Target, a DUF1573 domain-containing protein from Alistipes: MAAKTTRMIRTILLIAASCLAWLGAGAQQYEGAHLKFESSFHNFGSVPRWGGDLVWEFEYTNDGSAPLVIVRAQTTCSCLKVSHSKRPLAPGETAVIRVVYEPHKNEPGTFSKVIQIYSNSVSGRELITVCGNSLDTE

Starting binder, a nanobody (VHH): QVQLVESGGGLVQAGDSLRLSCAASGRAYNAYETGWFRQAPGKERERVASIRASNGKTDYADSVKGRFTISRDNAKRTLYLQMNTLKPEDTAVYYCAAFSFDDDDYWGQGTQVTVSS

A model of the two together, with the target as the first chain:
């Protein structure tokens, strides 16, 4: 659980003397925009191939110091539709990238689909992944 | 096409409560996140509270935590802000906003809230 590490710089400084060996510096602020996903992975589980589209929203935060712009989301499969905001996200703010997977456009069975997220983040290209098992049912 | 209309503002005394409403139509109702912002004279607009459409996750500015509650009524297509224990520092124009994946964010015209001491 990493719940308190990203935005409590003041709290971390108060505790740092007692915990330096296992964490080092607390939360840090990047110079420039920085794209931080809450989770970069989602498993839909077993789903019917003909049961309709699967939707997941990947939450991200700009934990950098400059506005973050998502330039594009790149996929290699027409089975994926990806939506993202085109406007700058201010430091400290949160948004989502919506992924729609269309199981009927692909063969049944296990799937793992990687989406490349291009932005002005100082960490460069990021990857998000959806997976699951498409059952040849309705 | 998209419209957001705020209501419920007014003049109240410190310690009072107010409930703001924001009626939404069109695609603004289906935005991935909606929220309340405020702007006091001479200051930059700041986020007060927001709510995620998909999972209901809320977020609040530190200055209003414990006093304000955001909620959404999907049947009435209305966003609410319950403001309790109002302080003079809460005096501002309050705006309803909706954030979508298209090229525009959507904003209402604002409703004035004035809290006298």
């Amino acid at each position: 659980m990493a719940a308190k590490t990203t935005r409590m710089i003041r709290t971390i400084l108060l505790i740092a003397a007692s915990c330096l060996a296992w964490l080092g510096a607390g939360a840090q602020q990047y110079e420039g925009a920085h794209l931080k996903f809450e989770s970069s992975f989602h498993n839909f589980g077993s789903v019917p191939r003909w049961g309709g589209d699967l939707v997941w929203e990947f939450e991200y935060t700009n934990d950098g110091s400059a506005p973050l712009v998502i330039v594009r989301a790149q996929t290699t499969c027409s089975c994926l539709k990806v939506s993202h905001s085109k406007r700058p996200l201010a430091p400290g703010e949160t948004a989502v990238i919506r992924v729609v997977y269309e199981p009927h456009k692909n063969e049944p069975g296990t799937f793992s689909k990687v989406i490349q997220i291009y932005s002005n983040s100082v960490s460069g290209r990021e990857l998000i992944t959806v997976c699951g098992n498409s059952l040849d049912t309705e | 096409q998209v419209q957001l209309v705020e209501s419920g503002g007014g003049l109240v005394q410190a310690g009072d409560s107010l409930r703001l409403s924001c009626a939404a139509s069109g695609r603004a109702y289906n935005a991935y996140e909606t929220g309340w912002f405020r702007q006091a004279p001479g200051k930059e607009r700041e986020r007060v509270a927001s709510i995620r459409a998909s999972n209901g996750k809320t977020d609040y500015a530190d200055s209003v935590k414990g006093r304000f509650t955001i909620s959404r009524d999907n049947a009435k297509r209305t966003l609410y802000l319950q403001m309790n224990t109002l302080k003079p520092e809460d005096t501002a124009v309050y705006y309803c906003a909706a954030f979508s994946f298209d090229d525009d964010d959507y904003w209402g015209q604002g409703t004035q809230v004035t809290v006298s001491s």

The site spans the target's strand residues Val55 to Glu57, Glu59, Val82, Ser83, Glu93 to Val96 and Arg98, plus a loop from His84 to Arg87. The binder meets it with all three CDR loops and framework Arg47. Numbering is sequential along each chain and follows no antibody scheme. All structures and binding effects here are computed estimates that only experiments could confirm.

## Candidate 1

Problem: How does Asp105 to Gln, in CDR3 of the starting binder, look for binding?

Solution: Poor; predicted binding deteriorates sharply. Asp105 lies against target Arg87 and forms a salt bridge with it, whereas the Gln variant has no reliable pose. Gln can hydrogen-bond but carries no charge, so the missing ion pair is a likely cause. The starting design remains the running best.

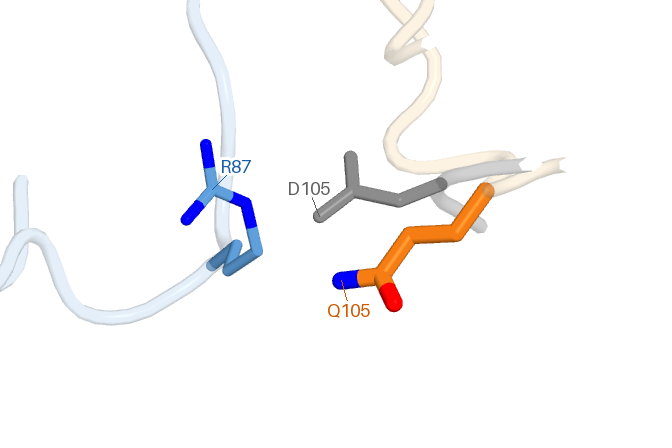
Asp105 to Gln beside target Arg87, with the old side chain gray, the new one orange and the target residue blue. These views use one predicted model apiece and draw its polar contacts as dashes; the text follows the consensus of the predictions, so the two can differ.

## Candidate 2

Problem: Is binding to the target enhanced by Tyr32 to Pro, in CDR1?

Solution: No, it is predicted to be greatly diminished. Tyr32 rests on target Val96, and with Pro the binder cannot be placed with confidence. Proline both removes the aromatic ring and restricts the backbone, and either could be responsible. Tyr32 stays.

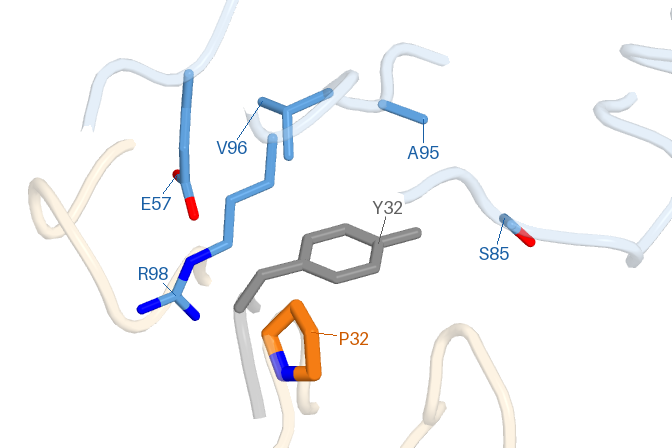
Tyr32 to Pro, near target Ser85, Ala95 and Val96.

## Candidate 3

Problem: At a best estimate, does Ala31 to Ile in CDR1, together with Ser54 to Phe in CDR2, strengthen, weaken or preserve binding?

Solution: It strengthens binding greatly, by this computed estimate. Ala31 has no steady contact, while Ile31 makes a backbone hydrogen bond with target Arg98. Ser54 hydrogen-bonds to target Glu57, while Phe54 lies across target Val55, Trp56 and Glu57. Elsewhere, binder Phe101 loses a backbone hydrogen bond to target Lys86.

Covering nonpolar strand surface with a ring plausibly outweighs the lost bonds, though this candidate cannot divide the credit between its edits. Both are carried forward in the new running best.

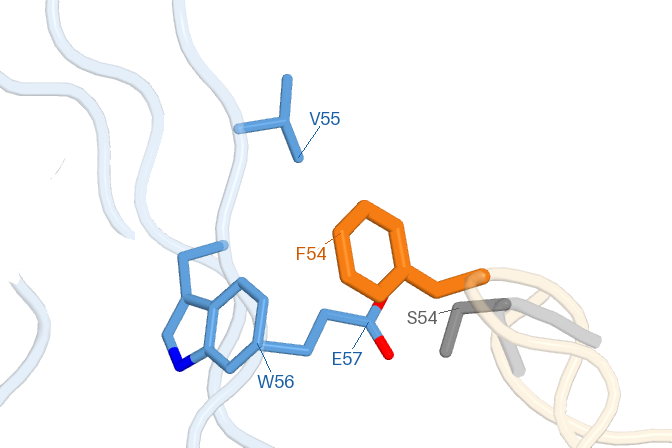
Ser54 to Phe, with target Val55, Trp56 and Glu57.

## Candidate 4

Problem: Say whether Arg52 to Asn in CDR2, with Phe101 to Leu in CDR3, hurts or helps binding.

Solution: The pair hurts predicted binding badly. Arg52 forms a salt bridge with target Glu59, hydrogen-bonds to Thr94 and leans on Val96. Binder Phe101 nestles among target Ser83, His84, Val96 and Arg98. The variant yields no dependable pose, and this result alone cannot show which edit is responsible. The pair is dropped.

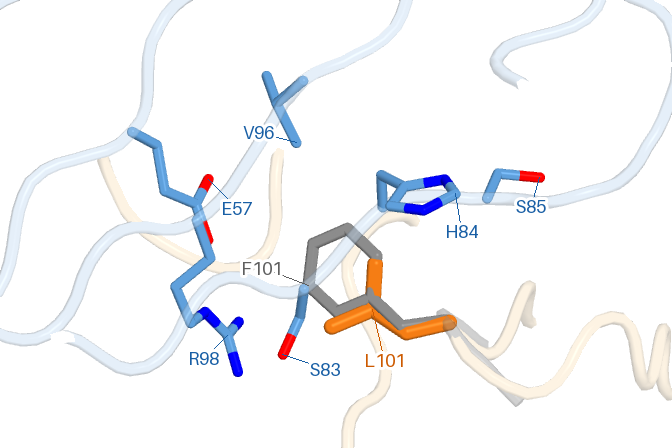
Phe101 to Leu, with target Ser83, His84, Val96 and Arg98.

## Candidate 5

Problem: How should Arg52 to Asn alone be ranked against the running best?

Solution: Far below it in predicted binding. Asn is neutral and probably too short to span target Glu59, Thr94 and Val96 as Arg does, and no convincing complex emerges. This edit is enough to account for the previous result, which leaves the effect of Leu101 open. Arg52 stays.

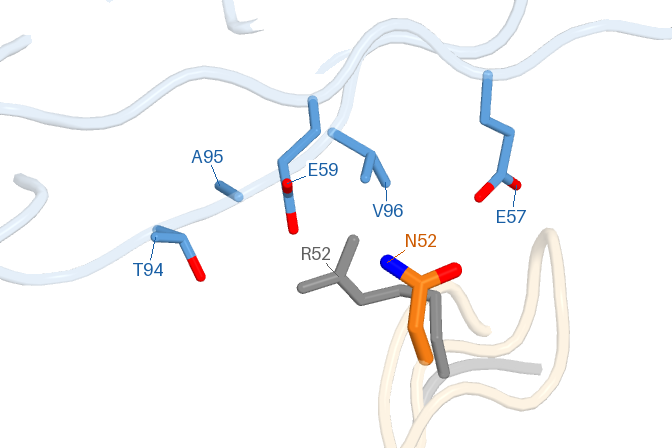
Arg52 to Asn, with target Glu59, Thr94 and Val96.

## Candidate 6

Problem: Does a variant with Phe101 to Ser and Asp102 to Phe, both in CDR3, bind better or worse than the running best?

Solution: Much worse; predicted binding drops steeply. Phe101 covers the target patch around His84 and Val96, while binder Asp102 has no steady contact in the running best. The variant's pose is uncertain. Small, polar Ser may leave the patch uncovered despite the new ring next door, but the edits are not separated. Neither is kept.

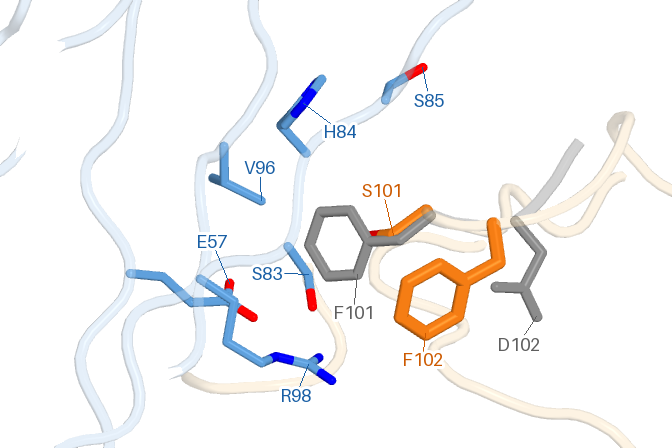
Phe101 to Ser and Asp102 to Phe, with target Ser83, His84, Val96 and Arg98.

## Candidate 7

Problem: How do Arg52 to Leu and Phe54 to Tyr, both in CDR2, look for binding?

Solution: Poor; modelled binding deteriorates greatly, and no trustworthy pose is found. Leu cannot replace Arg's salt bridge to target Glu59 or its hydrogen bond to Thr94. Tyr adds a hydroxyl to the ring that covers target Val55 to Glu57. Losing Arg is the bigger chemical change, though Tyr's own effect is unknown. Both edits are dropped.

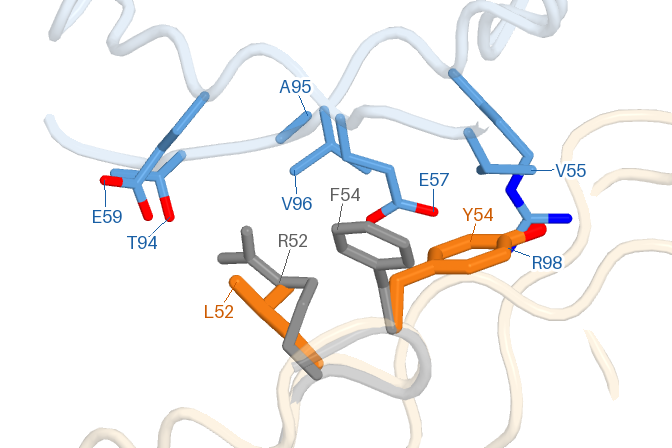
Arg52 to Leu and Phe54 to Tyr, with target Val55, Glu57, Glu59 and Thr94.

## Candidate 8

Problem: Is binding enhanced by Phe54 to Val in CDR2, combined with Phe99 to Trp in CDR3?

Solution: No, computed binding is much diminished. Val54 still meets target Val55 and Glu57 but loses Trp56. Binder Phe99 only grazes target Arg87, and Trp99 finds no lasting partner. The binder also shifts, parting its Tyr32 from target Ser85 and breaking the salt bridge from its Arg47 to target Glu93. Either edit could cause the shift, and neither is kept.

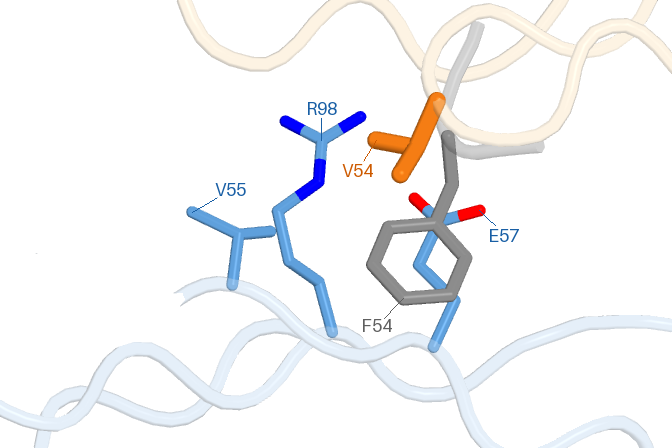
Phe54 to Val, with target Val55, Glu57 and Arg98.

## Candidate 9

Problem: Would Phe101 to Ser with Asp104 to His, both in CDR3, strengthen, weaken or preserve binding?

Solution: It weakens binding greatly, by this prediction. The variant settles into no clear pose. Asp104 has no steady contact to lose, whereas Phe101 touches target Ser83, His84, Val96 and Arg98. Ser101 now appears in two poor pairs, which suggests a need for nonpolar bulk there without proving it. The running best stands.

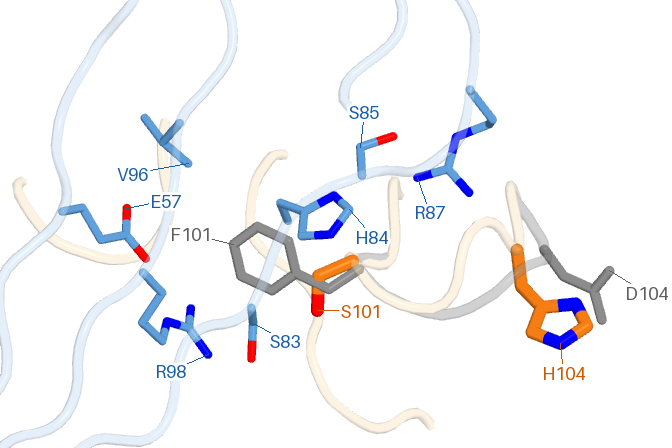
Phe101 to Ser and Asp104 to His, with target His84, Arg87, Val96 and Arg98.

## Candidate 10

Problem: Say whether Thr34 to Met in CDR1, with Arg52 to Leu in CDR2, hurts or helps binding.

Solution: It hurts predicted binding by a wide margin. Binder position 34 makes no steady contact as either Thr or Met. Leu52 merely brushes target Glu59 and Val96, without Arg's salt bridge or its hydrogen bond to target Thr94. Those losses are the likelier cause, although Met could act indirectly. Both edits are discarded.

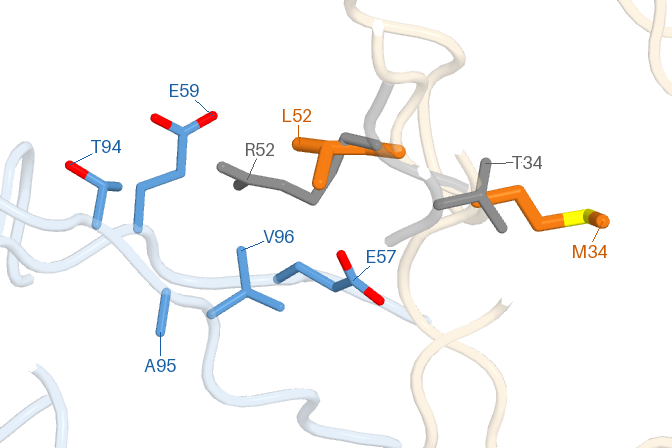
Thr34 to Met and Arg52 to Leu, with target Glu59, Thr94 and Val96.

## Candidate 11

Problem: Where does Phe54 to Thr, in CDR2, rank against the running best?

Solution: Below it in predicted binding. Thr54 touches and hydrogen-bonds to target Glu57 but gives up Val55 and Trp56. Binder Arg52 also gains a salt bridge to target Glu57. The new polar contacts apparently do not repay the ring's broad coverage, perhaps because exposed polar groups already interact well with water. Phe54 stays.

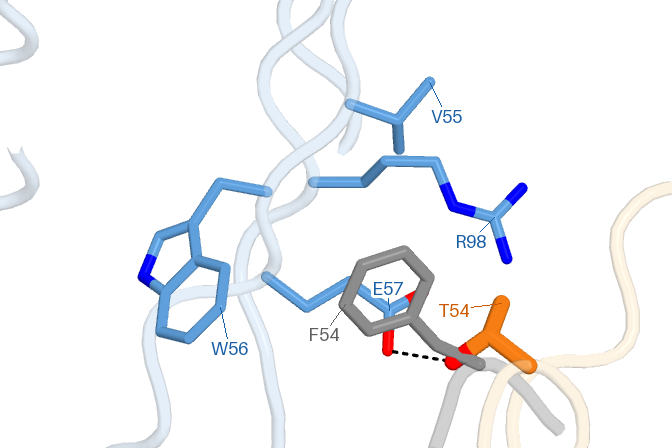
Phe54 to Thr, with target Val55, Trp56 and Glu57.

## Candidate 12

Problem: With Ile31 to Ser in CDR1 and Phe54 to Thr in CDR2, is binding better or worse than in the running best?

Solution: Far worse, according to the prediction. Ile31 has a backbone hydrogen bond with target Arg98, and Phe54 covers target Val55 to Glu57, but the variant cannot be reliably positioned. The drop exceeds that for Thr54 alone, hinting that Ile31 matters too. The contacts do not explain why, since Ser has the same backbone groups. Neither edit is kept.

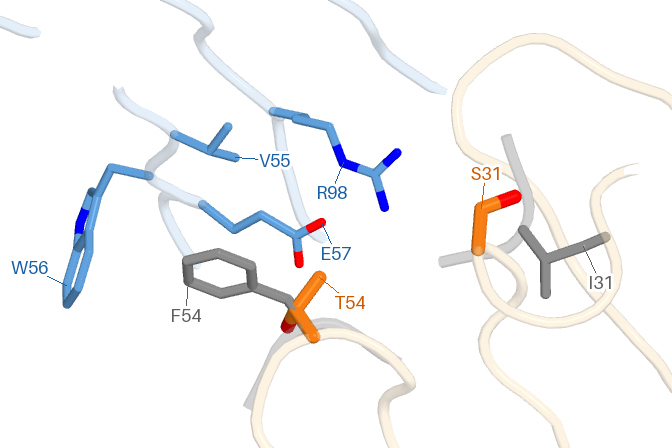
Ile31 to Ser and Phe54 to Thr, with target Val55, Trp56, Glu57 and Arg98.

## Candidate 13

Problem: How does Arg52 to Tyr, in CDR2, look for binding?

Solution: Poor; expected binding falls sharply, and the pose becomes uncertain. Tyr is large and can hydrogen-bond, but it lacks the positive charge that Arg offers target Glu59. Size and polarity alone seem insufficient here, and Arg52 stays.

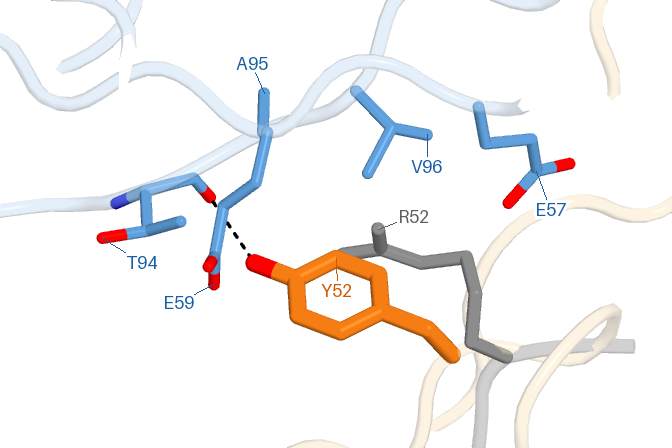
Arg52 to Tyr, with target Glu57, Glu59, Thr94 and Val96.

## Candidate 14

Problem: Is binding enhanced by Phe54 to His and Lys57 to Phe, both in CDR2?

Solution: No, it is predicted to be strongly diminished, with no credible pose. His puts a more polar ring where Phe54 covers target Val55 to Glu57. Replacing binder Lys57 removes the charge behind its salt bridge with target Glu59. Either could be costly, and both edits are dropped.

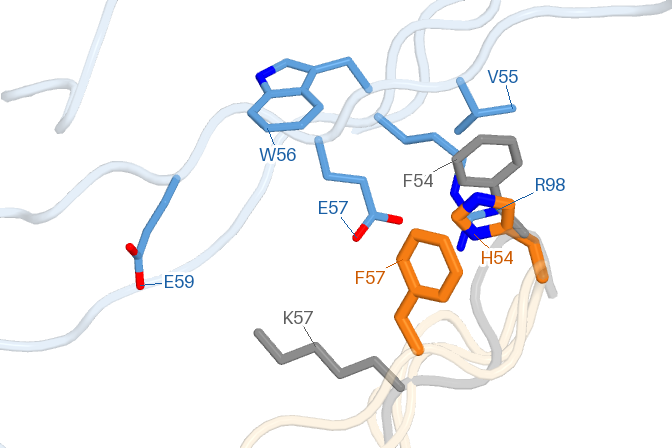
Phe54 to His and Lys57 to Phe, with target Val55, Trp56, Glu57 and Glu59.

## Candidate 15

Problem: At a best estimate, does Phe101 to Leu alone, in CDR3, strengthen, weaken or preserve binding?

Solution: It strengthens binding, by this computed estimate. Leu101 keeps Phe's contacts with target Ser83, His84, Val96 and Arg98. Around it, binder Asn30 gains a hydrogen bond to target Arg98, and binder Asp102 gains one to target Ser83. Binder Tyr32 trades contact with target Ser85 for Ala95.

A smaller side chain that is still hydrophobic may let the loops settle more closely. The loss in candidate 4 therefore appears to come from Asn52. Leu101 is carried forward in the new running best.

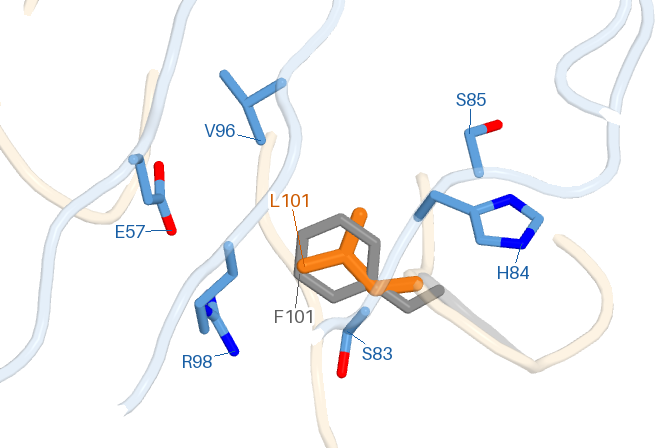
Phe101 to Leu, with target Ser83, His84, Val96 and Arg98.

## Candidate 16

Problem: Say whether Phe54 to Ile in CDR2, with Ser100 to Gly in CDR3, hurts or helps binding.

Solution: The pair hurts modelled binding severely. Ile54 reaches only target Glu57, losing Val55 and Trp56, while binder position 100 just skims target Ser85 before and after. New contacts from binder Leu101 to target Ser85 and from binder Asp105 to target Arg87 do not compensate. A branched side chain may cover this strand less well than a flat ring, though Gly could also loosen CDR3. Neither edit is kept.

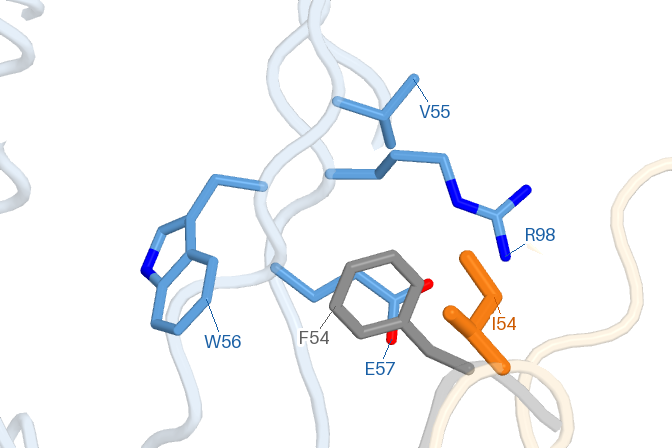
Phe54 to Ile, with target Val55, Trp56 and Glu57.

## Candidate 17

Problem: How should Arg52 to Ile, in CDR2, be ranked against the running best?

Solution: Far below it in predicted binding, with no well-defined pose. Ile might suit target Val96, but it cannot reproduce Arg's polar bonds to target Glu59 and Thr94. Like Asn, Leu and Tyr, it lacks the charge this position seems to need. Arg52 stays.

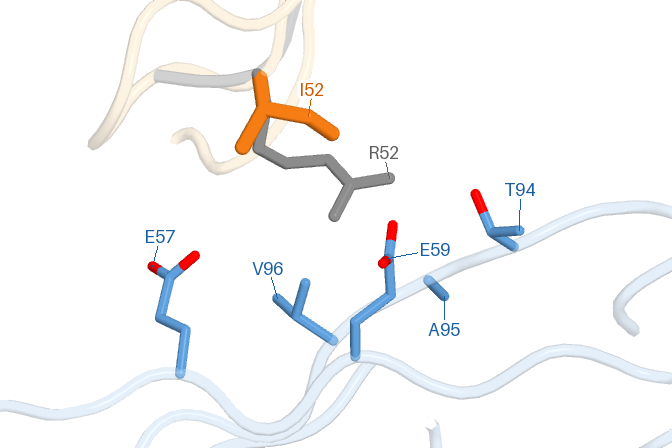
Arg52 to Ile, with target Glu59, Thr94 and Val96.

## The overall best design

The best design carries Ala31 to Ile, Ser54 to Phe and Phe101 to Leu. It is predicted to bind far better than the start, and its interface is modelled with confidence.

Its sequence: QVQLVESGGGLVQAGDSLRLSCAASGRAYNIYETGWFRQAPGKERERVASIRAFNGKTDYADSVKGRFTISRDNAKRTLYLQMNTLKPEDTAVYYCAAFSLDDDDYWGQGTQVTVSS

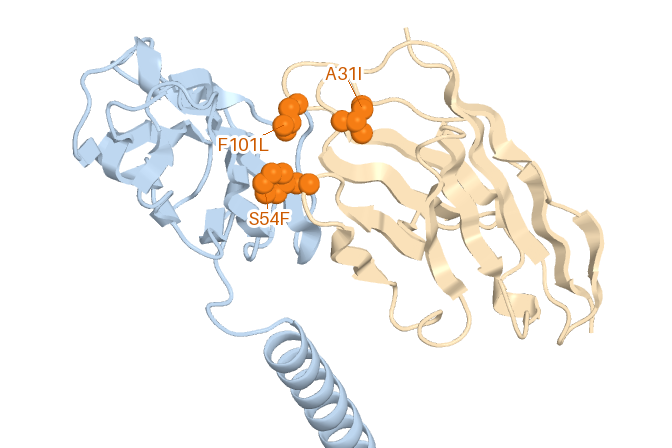
The whole final complex, with the target pale blue, the binder pale orange and the side chains that differ from the start as orange spheres.

## What this target wants

In CDR2, the predictions favor a long, positively charged Arg52 reaching target Glu59, Thr94 and Val96, with binder Lys57 also pairing with Glu59. Beside it they favor a flat, nonpolar Phe54 over target Val55 to Glu57.

In CDR3, they favor a hydrophobic residue at 101, Leu ahead of Phe, against target Ser83, His84, Val96 and Arg98, and an acidic Asp105 facing target Arg87. In the final model, binder Asp102 also hydrogen-bonds to target Ser83 and His84, and binder Asp104 pairs with target Lys86, though neither is tested alone. In CDR1, they favor Tyr32 on target Ala95 and Val96 and, less certainly, Ile at 31.

The predictions argue against neutral replacements at binder positions 52 and 105, Pro at 32 and Thr at 54. On the weaker evidence of paired edits, they also argue against Val or Ile at 54 and Ser at 101.